Biochemist: The target is lactoylglutathione lyase from an unclassified Rhodobacter: MLLYTTIGTNDIARAIAFWRPIMRSLGHREIEGLGADWAGWGENYDSGFGFYICTPFDGHASSAGNGSIFAFPAKDAGHVRELYALALQNGGADEGAPGTREYYTPDFYVAYARSPDRHKLAFVFNHFDPTTDCE

The starting minibinder is: GKIEQIKKTLDIDVKEVRKIIKSEDEEETLKFVEKLMKKLGVKKKAKKLFRKYEVDGVFVFRAKLEDGSEAIIVGNLDEEENSANVLLLIFN

Structure prediction before any mutation:
Amino acid sequence: MLLYTTIGTNDIARAIAFWRPIMRSLGHREIEGLGADWAGWGENYDSGFGFYICTPFDGHASSAGNGSIFAFPAKDAGHVRELYALALQNGGADEGAPGTREYYTPDFYVAYARSPDRHKLAFVFNHFDPTTDCE
Amino acid sequence: GKIEQIKKTLDIDVKEVRKIIKSEDEEETLKFVEKLMKKLGVKKKAKKLFRKYEVDGVFVFRAKLEDGSEAIIVGNLDEEENSANVLLLIFN
């Protein structure tokens, strides 16, 4: 669907400290050779999806988009909880603890966080079975 | 379920953490998890290890506790200070 995304940061080192442990837990390779104002994870754009962070091209401060969210697939409910813990530990903020939501299907197990740059993320396991999985 | 959250900087032997991460002994690892929780003021027994690893100085332990809850410990190692900033989450 998408070739890549970029999101902005006002402090590349702080953003890397947040995203790197999350991307490693998701199983994505860090992309090399991007320069001092960039970091990225995933595949090259020729063979797969890439997720990038950078300082804004116009030199003005980055801002998070209201209503925007980046959802990442987790392997199971425990992985959702693990990603949530990593986000909180490495400079993120809580936006919704791991669990199901009444306004979603019961197999949608999600946690929400904000990055240090206020980008909203979701960690999702979309095959949660409340009869066999732990909340 | 309620989530207990404790965040604290601990004096900790970085070499010991890395030894435990590399260990294949689950019982030894669970005792270390209990030691970390005790340093954070939580006196709970660990029953089963789900995950442990380290990436670039960030370590993770995920374990089932005897009371059925799940503990996740995430820490950032500081080799120079022989310490770690540690977050403990307990999911009941």

Structural biologist: Every structure and outcome here is computed, with no affinity measurements behind them.

Biochemist: What does Arg51Met + Phe91Ile do to the binder?

Structural biologist: It is predicted to be severely damaging. Methionine cannot keep arginine's salt bridge to target Glu82. The smaller isoleucine still meets target Arg81 but loses Pro98. Either loss could be responsible.

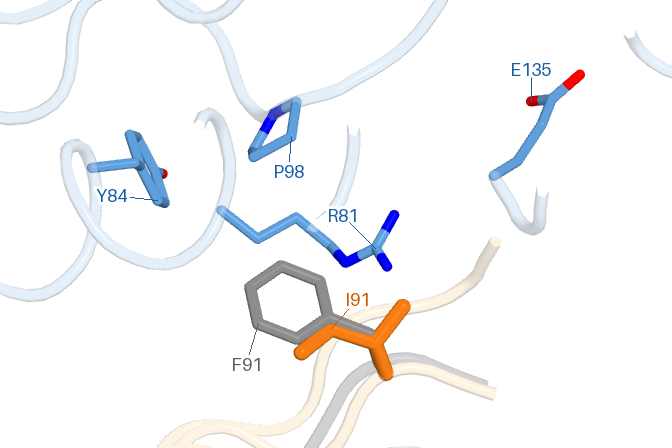
Phe91Ile beside target Arg81, Tyr84 and Pro98, with the old side chain gray, the new one orange and target residues blue. Each close-up shows one of several predicted models, with close polar atoms joined by dashes; the text follows the consensus of the predictions, so the two can differ.

Biochemist: And Val74Leu + Leu89Trp?

Structural biologist: This candidate greatly underperforms the start in silico. Both positions keep their partners around target Ala85, but binder Leu87 loses target Ala85, Leu88 and Gln89. The added bulk may lift it off that helix.

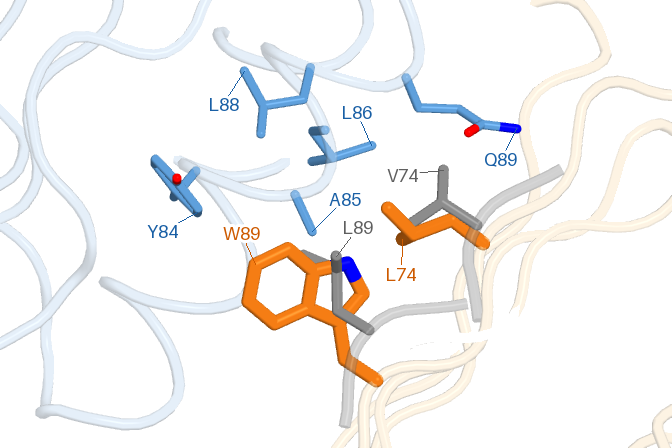
Val74Leu + Leu89Trp beside target Tyr84, Ala85 and Gln89.

Biochemist: What about Lys7Arg + Leu87Phe?

Structural biologist: That is predicted to be damaging. Arginine hydrogen-bonds to target Gln89, which lysine only grazed, but position 87 loses target Ala85. A rigid ring may fit there less well than leucine.

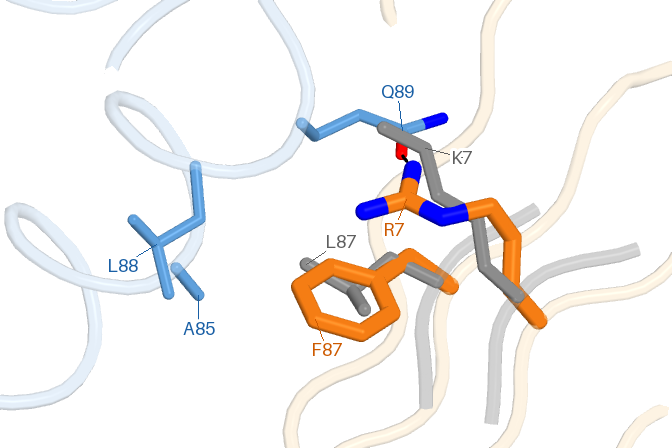
Lys7Arg + Leu87Phe near target Ala85, Leu88 and Gln89.

Biochemist: How does Val86Asn + Phe91Tyr fare?

Structural biologist: It underperforms in silico. Position 86 still brushes target Gln89, and tyrosine retains target Arg81 and Pro98. Binder Val58 loses target Pro21, but the contacts offer no clear explanation.

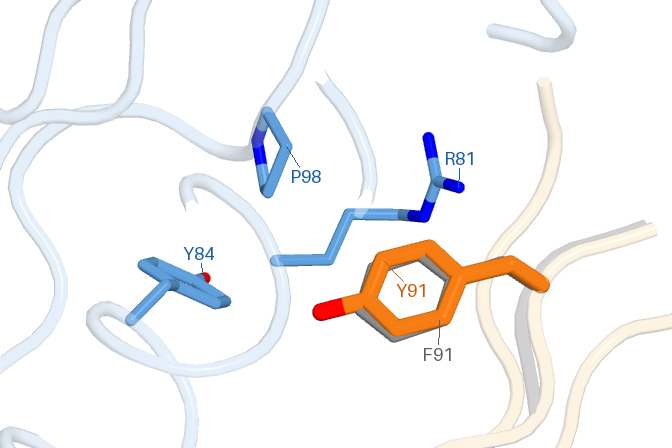
Phe91Tyr with target Arg81, Tyr84 and Pro98.

Biochemist: And Val60Ala + Ile72Leu?

Structural biologist: The pair is predicted to be very damaging. Leucine keeps isoleucine's contacts with target Arg81, Glu82 and Ala85, while alanine gives up valine's packing against Glu82, perhaps leaving a gap.

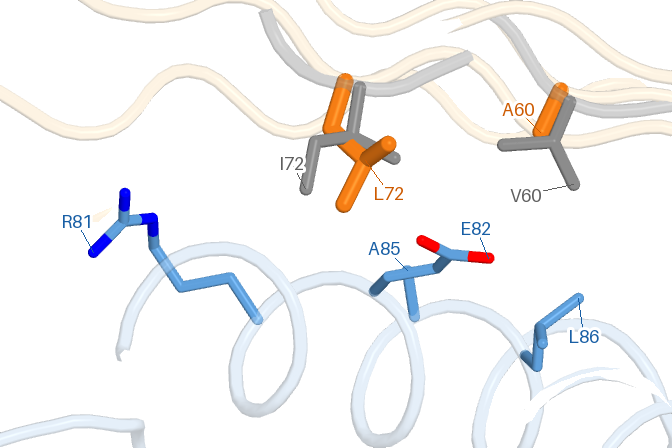
Val60Ala + Ile72Leu beside target Arg81, Glu82 and Ala85.

Biochemist: What happens with Asp56Trp + Leu87His?

Structural biologist: It underperforms badly in silico. Originally, the loop aspartate touches target Arg20, and leucine rests against target Ala85, Leu88 and Gln89. Polar histidine may suit that patch poorly, but this candidate cannot be placed reliably.

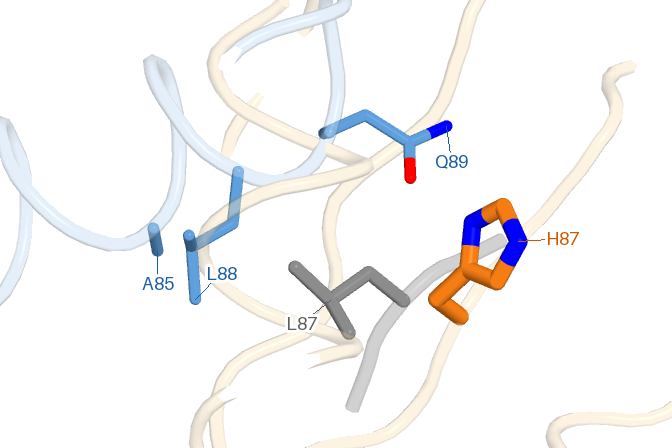
Leu87His, laid onto the earlier design's pose, near target Ala85, Leu88 and Gln89.

Biochemist: And Val74Phe + Leu89Tyr?

Structural biologist: These edits are predicted to be highly damaging, and the binding arrangement is uncertain. Both original side chains meet target Ala85, so two aromatic rings might crowd that helix.

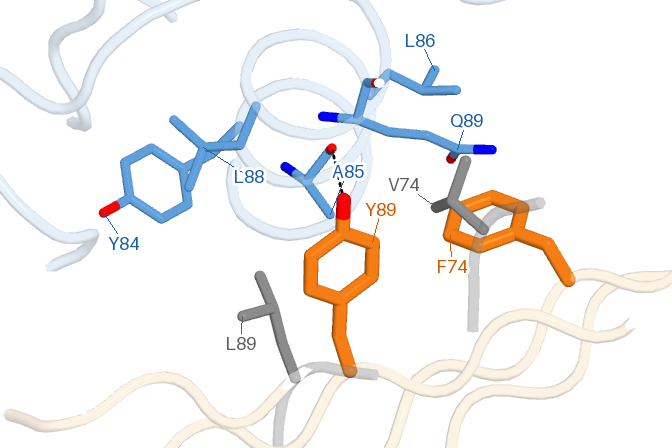
Val74Phe + Leu89Tyr with target Tyr84, Ala85 and Gln89.

Biochemist: How about Val58Leu + Asn76Tyr?

Structural biologist: In silico, it underperforms by a wide margin. It enlarges a valine touching target Pro21 and removes the amide that hydrogen-bonds to target Gln89 and Asn90. The model is too uncertain to show what replaces those contacts.

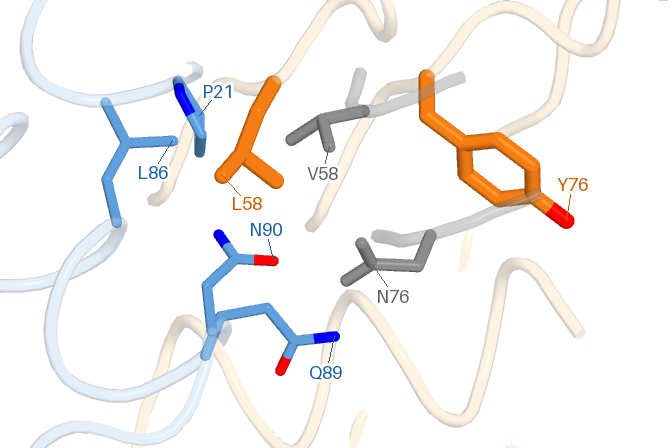
Val58Leu + Asn76Tyr, laid onto the earlier design's pose, near target Pro21, Gln89 and Asn90.

Biochemist: And Ile3Val + Lys22Glu?

Structural biologist: This outperforms the start in silico and becomes the current lead. Position 3 still grazes target Ala97 but no longer Pro98, and helical position 22 has no stable target contact either way. Binder Phe91 gains target Tyr84, while binder Val58 loses target Pro21. The aromatic packing may help, but neither edit can be credited alone.

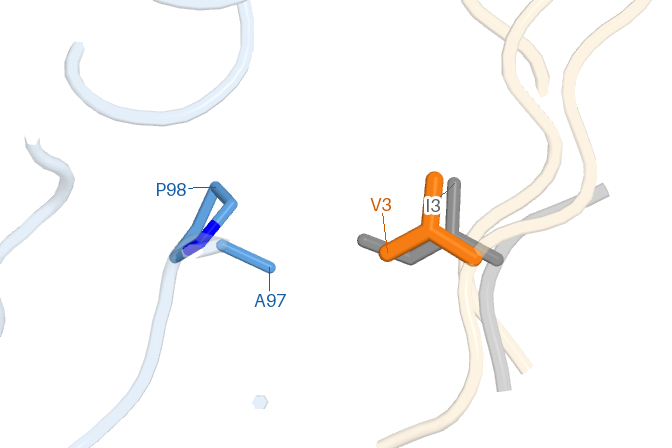
Ile3Val near target Ala97 and Pro98.

Biochemist: What does Arg51Trp + Asn85Leu do on that background?

Structural biologist: It is predicted to be strongly damaging. Tryptophan trades the salt bridge with target Glu82 for packing against target Gly78. Leucine keeps a backbone hydrogen bond to target Gln89 but loses the side-chain one. New polar contacts from binder Lys2 and Lys7 apparently cannot compensate.

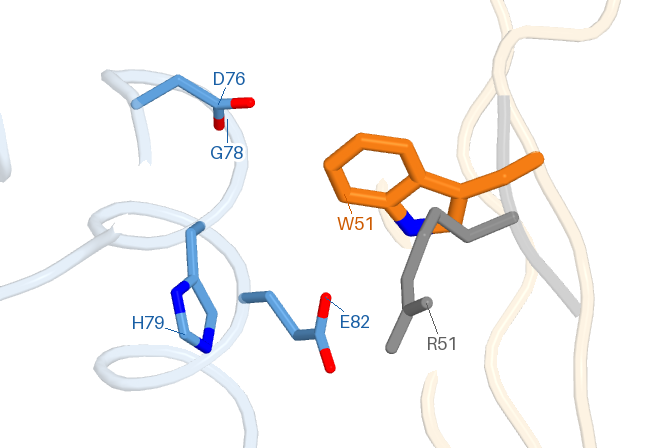
Arg51Trp beside target Gly78 and Glu82.

Biochemist: And Arg51Asp + Leu65Lys?

Structural biologist: It underperforms the current lead in silico. Aspartate puts a negative charge beside target Glu82, probably turning attraction into repulsion. Neither residue at position 65 engages the target consistently.

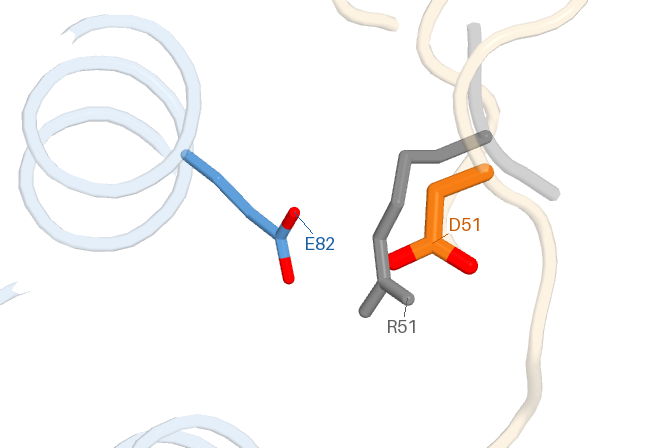
Arg51Asp beside target Glu82.

Biochemist: What about Val58Gln + Leu77Tyr?

Structural biologist: The pair is predicted to be advantageous and joins the current lead. Valine only skimmed target Leu86 and Asn90, whereas glutamine's longer, polar side chain hydrogen-bonds to Asn90, as binder Asn76 loses its own bond there. That exchange may help, though position 77, without stable target contacts before or after, could contribute indirectly.

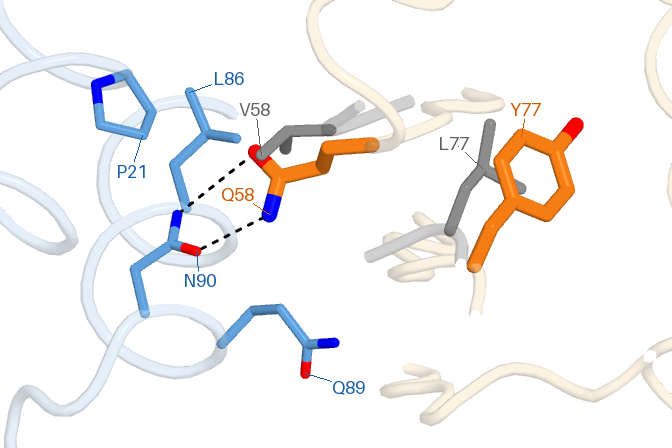
Val58Gln + Leu77Tyr with target Leu86, Gln89 and Asn90.

Biochemist: How does Gln5Lys + Glu28Lys fare?

Structural biologist: It is predicted to be tolerated, about level with the current lead, and is not kept. Position 5 goes from brushing target Leu88 to a salt bridge with target Asp94, while position 28 stays off the interface. Binder Leu87 loses target Ala85, possibly offsetting the gain.

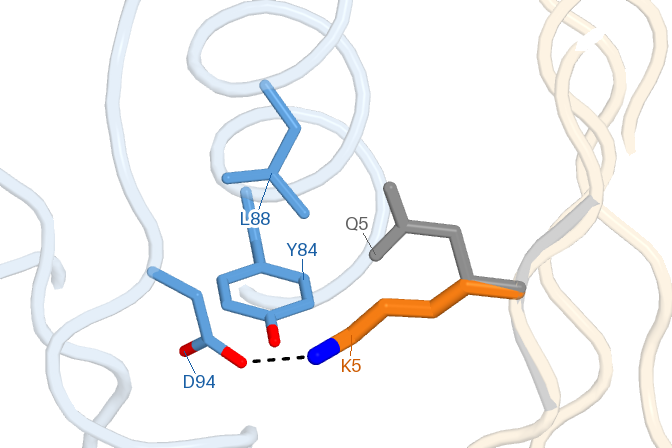
Gln5Lys near target Tyr84, Leu88 and Asp94.

Biochemist: And Asp56Thr + Phe91Ile?

Structural biologist: This candidate underperforms in silico. Neutral threonine loses the salt bridge that aspartate now makes to target Arg24. Isoleucine retains target Arg81 but loses Tyr84 and Pro98, suggesting that a broad ring spans this patch better.

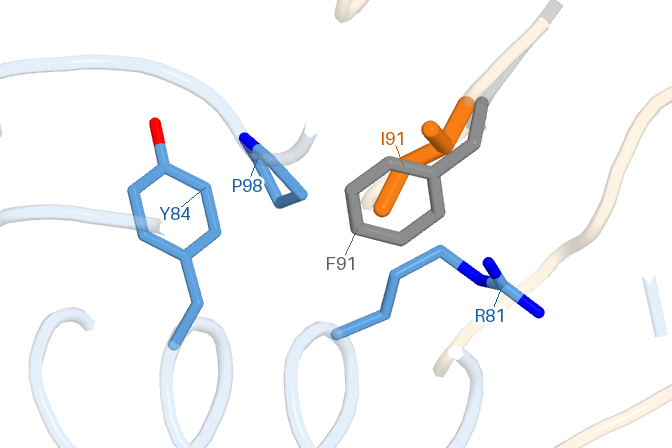
Phe91Ile with target Arg81, Tyr84 and Pro98.

Biochemist: What happens with Tyr53Arg + Leu87Thr?

Structural biologist: It is predicted to be severely damaging. Arginine turns a hydrogen bond to target Glu82 into a salt bridge. Threonine hydrogen-bonds to target Gln89 but gives up leucine's packing along that helix, and binder Asn76 loses its bond to Gln89. New polar contacts may not repay lost hydrophobic ones.

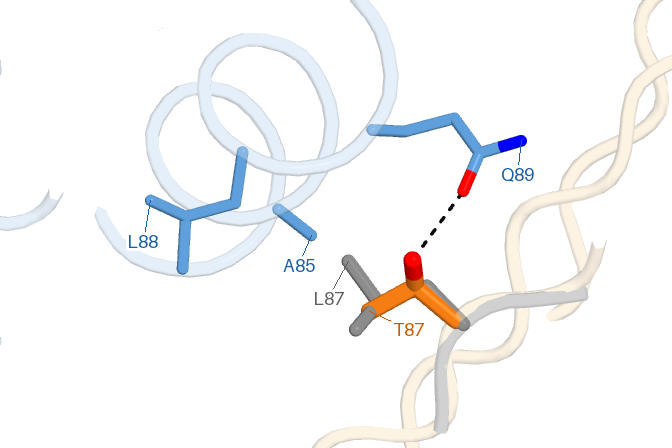
Leu87Thr beside target Ala85, Leu88 and Gln89.

Biochemist: And Ile21Leu + Val55Ile?

Structural biologist: It outperforms the current lead in silico, so both edits carry forward. With one more carbon, position 55 reaches target Ser25 as well as Arg24, and binder Asp56 gains packing against target Arg20 and Pro21, although binder Asn76 loses its bond to target Gln89. Fuller coverage of the helix around Arg24 is a plausible reason. Position 21 makes no lasting target contact, but its effect is not isolated.

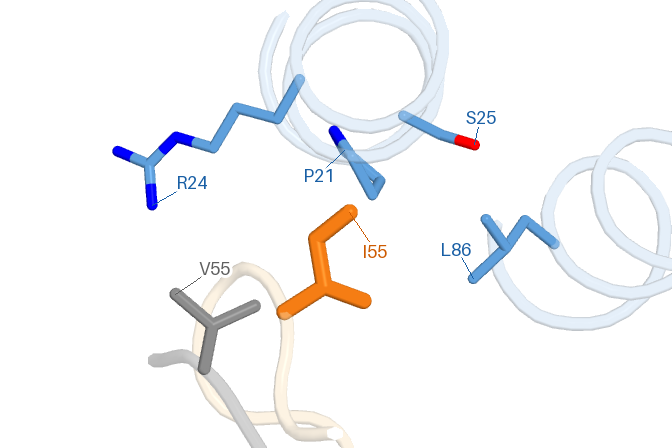
Val55Ile near target Pro21, Arg24 and Ser25.

Biochemist: How about Tyr53Glu + Leu89Phe?

Structural biologist: It underperforms sharply in silico. Glutamate loses tyrosine's hydrogen bond and packing with target Glu82, whose charge may repel it. Phenylalanine keeps target Tyr84, Ala85 and Leu88, but binder Ile72 and Leu87 both lose Ala85, again suggesting crowding.

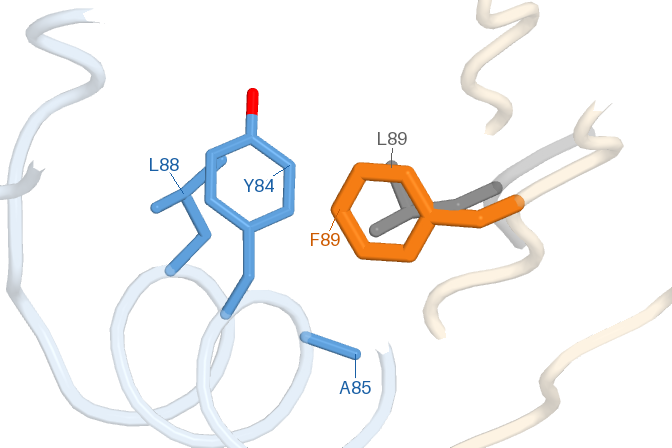
Leu89Phe beside target Tyr84, Ala85 and Leu88.

Biochemist: Which design comes out best overall?

Structural biologist: The one carrying Ile3Val + Ile21Leu + Lys22Glu + Val55Ile + Val58Gln + Leu77Tyr, which far outperforms the start in silico and has a confidently modelled interface: GKVEQIKKTLDIDVKEVRKILESEDEEETLKFVEKLMKKLGVKKKAKKLFRKYEIDGQFVFRAKLEDGSEAIIVGNYDEEENSANVLLLIFN

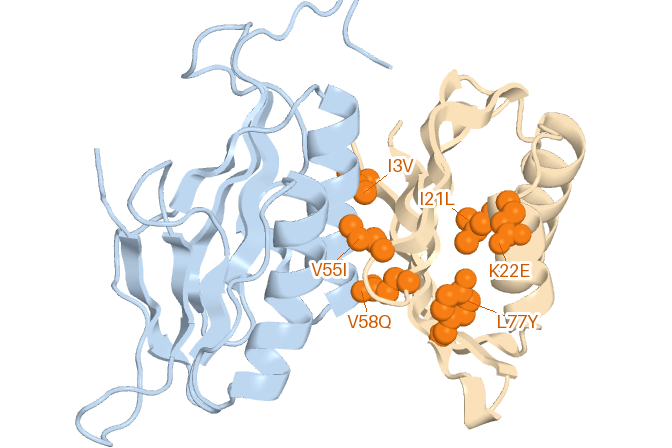
The final complex, target pale blue and binder pale orange, with side chains that differ from the start as orange spheres.

Biochemist: What does this target want from a binder?

Structural biologist: The predictions favor a sheet of moderately sized aliphatic side chains, binder Ile72, Val74, Leu87 and Leu89, around target Ala85, with binder Phe91 spanning target Arg81, Tyr84 and Pro98.

Around that core, they favor complementary polar groups: binder Arg51, Arg62 and Tyr53 at target Glu82, binder Glu70 at target Arg81, binder Asp56 at target Arg24, and binder Lys48 and Lys64 at target Glu135. Binder Ile55 extends the packing to target Ser25, and binder Gln58 offers an amide to target Asn90.

Because the edits come in pairs, single-position lessons remain inferences. Still, the predictions argue against extra bulk at binder positions 74 and 89, aromatic or polar replacements at 87, smaller side chains at 60 and 91, and negative charge facing target Glu82.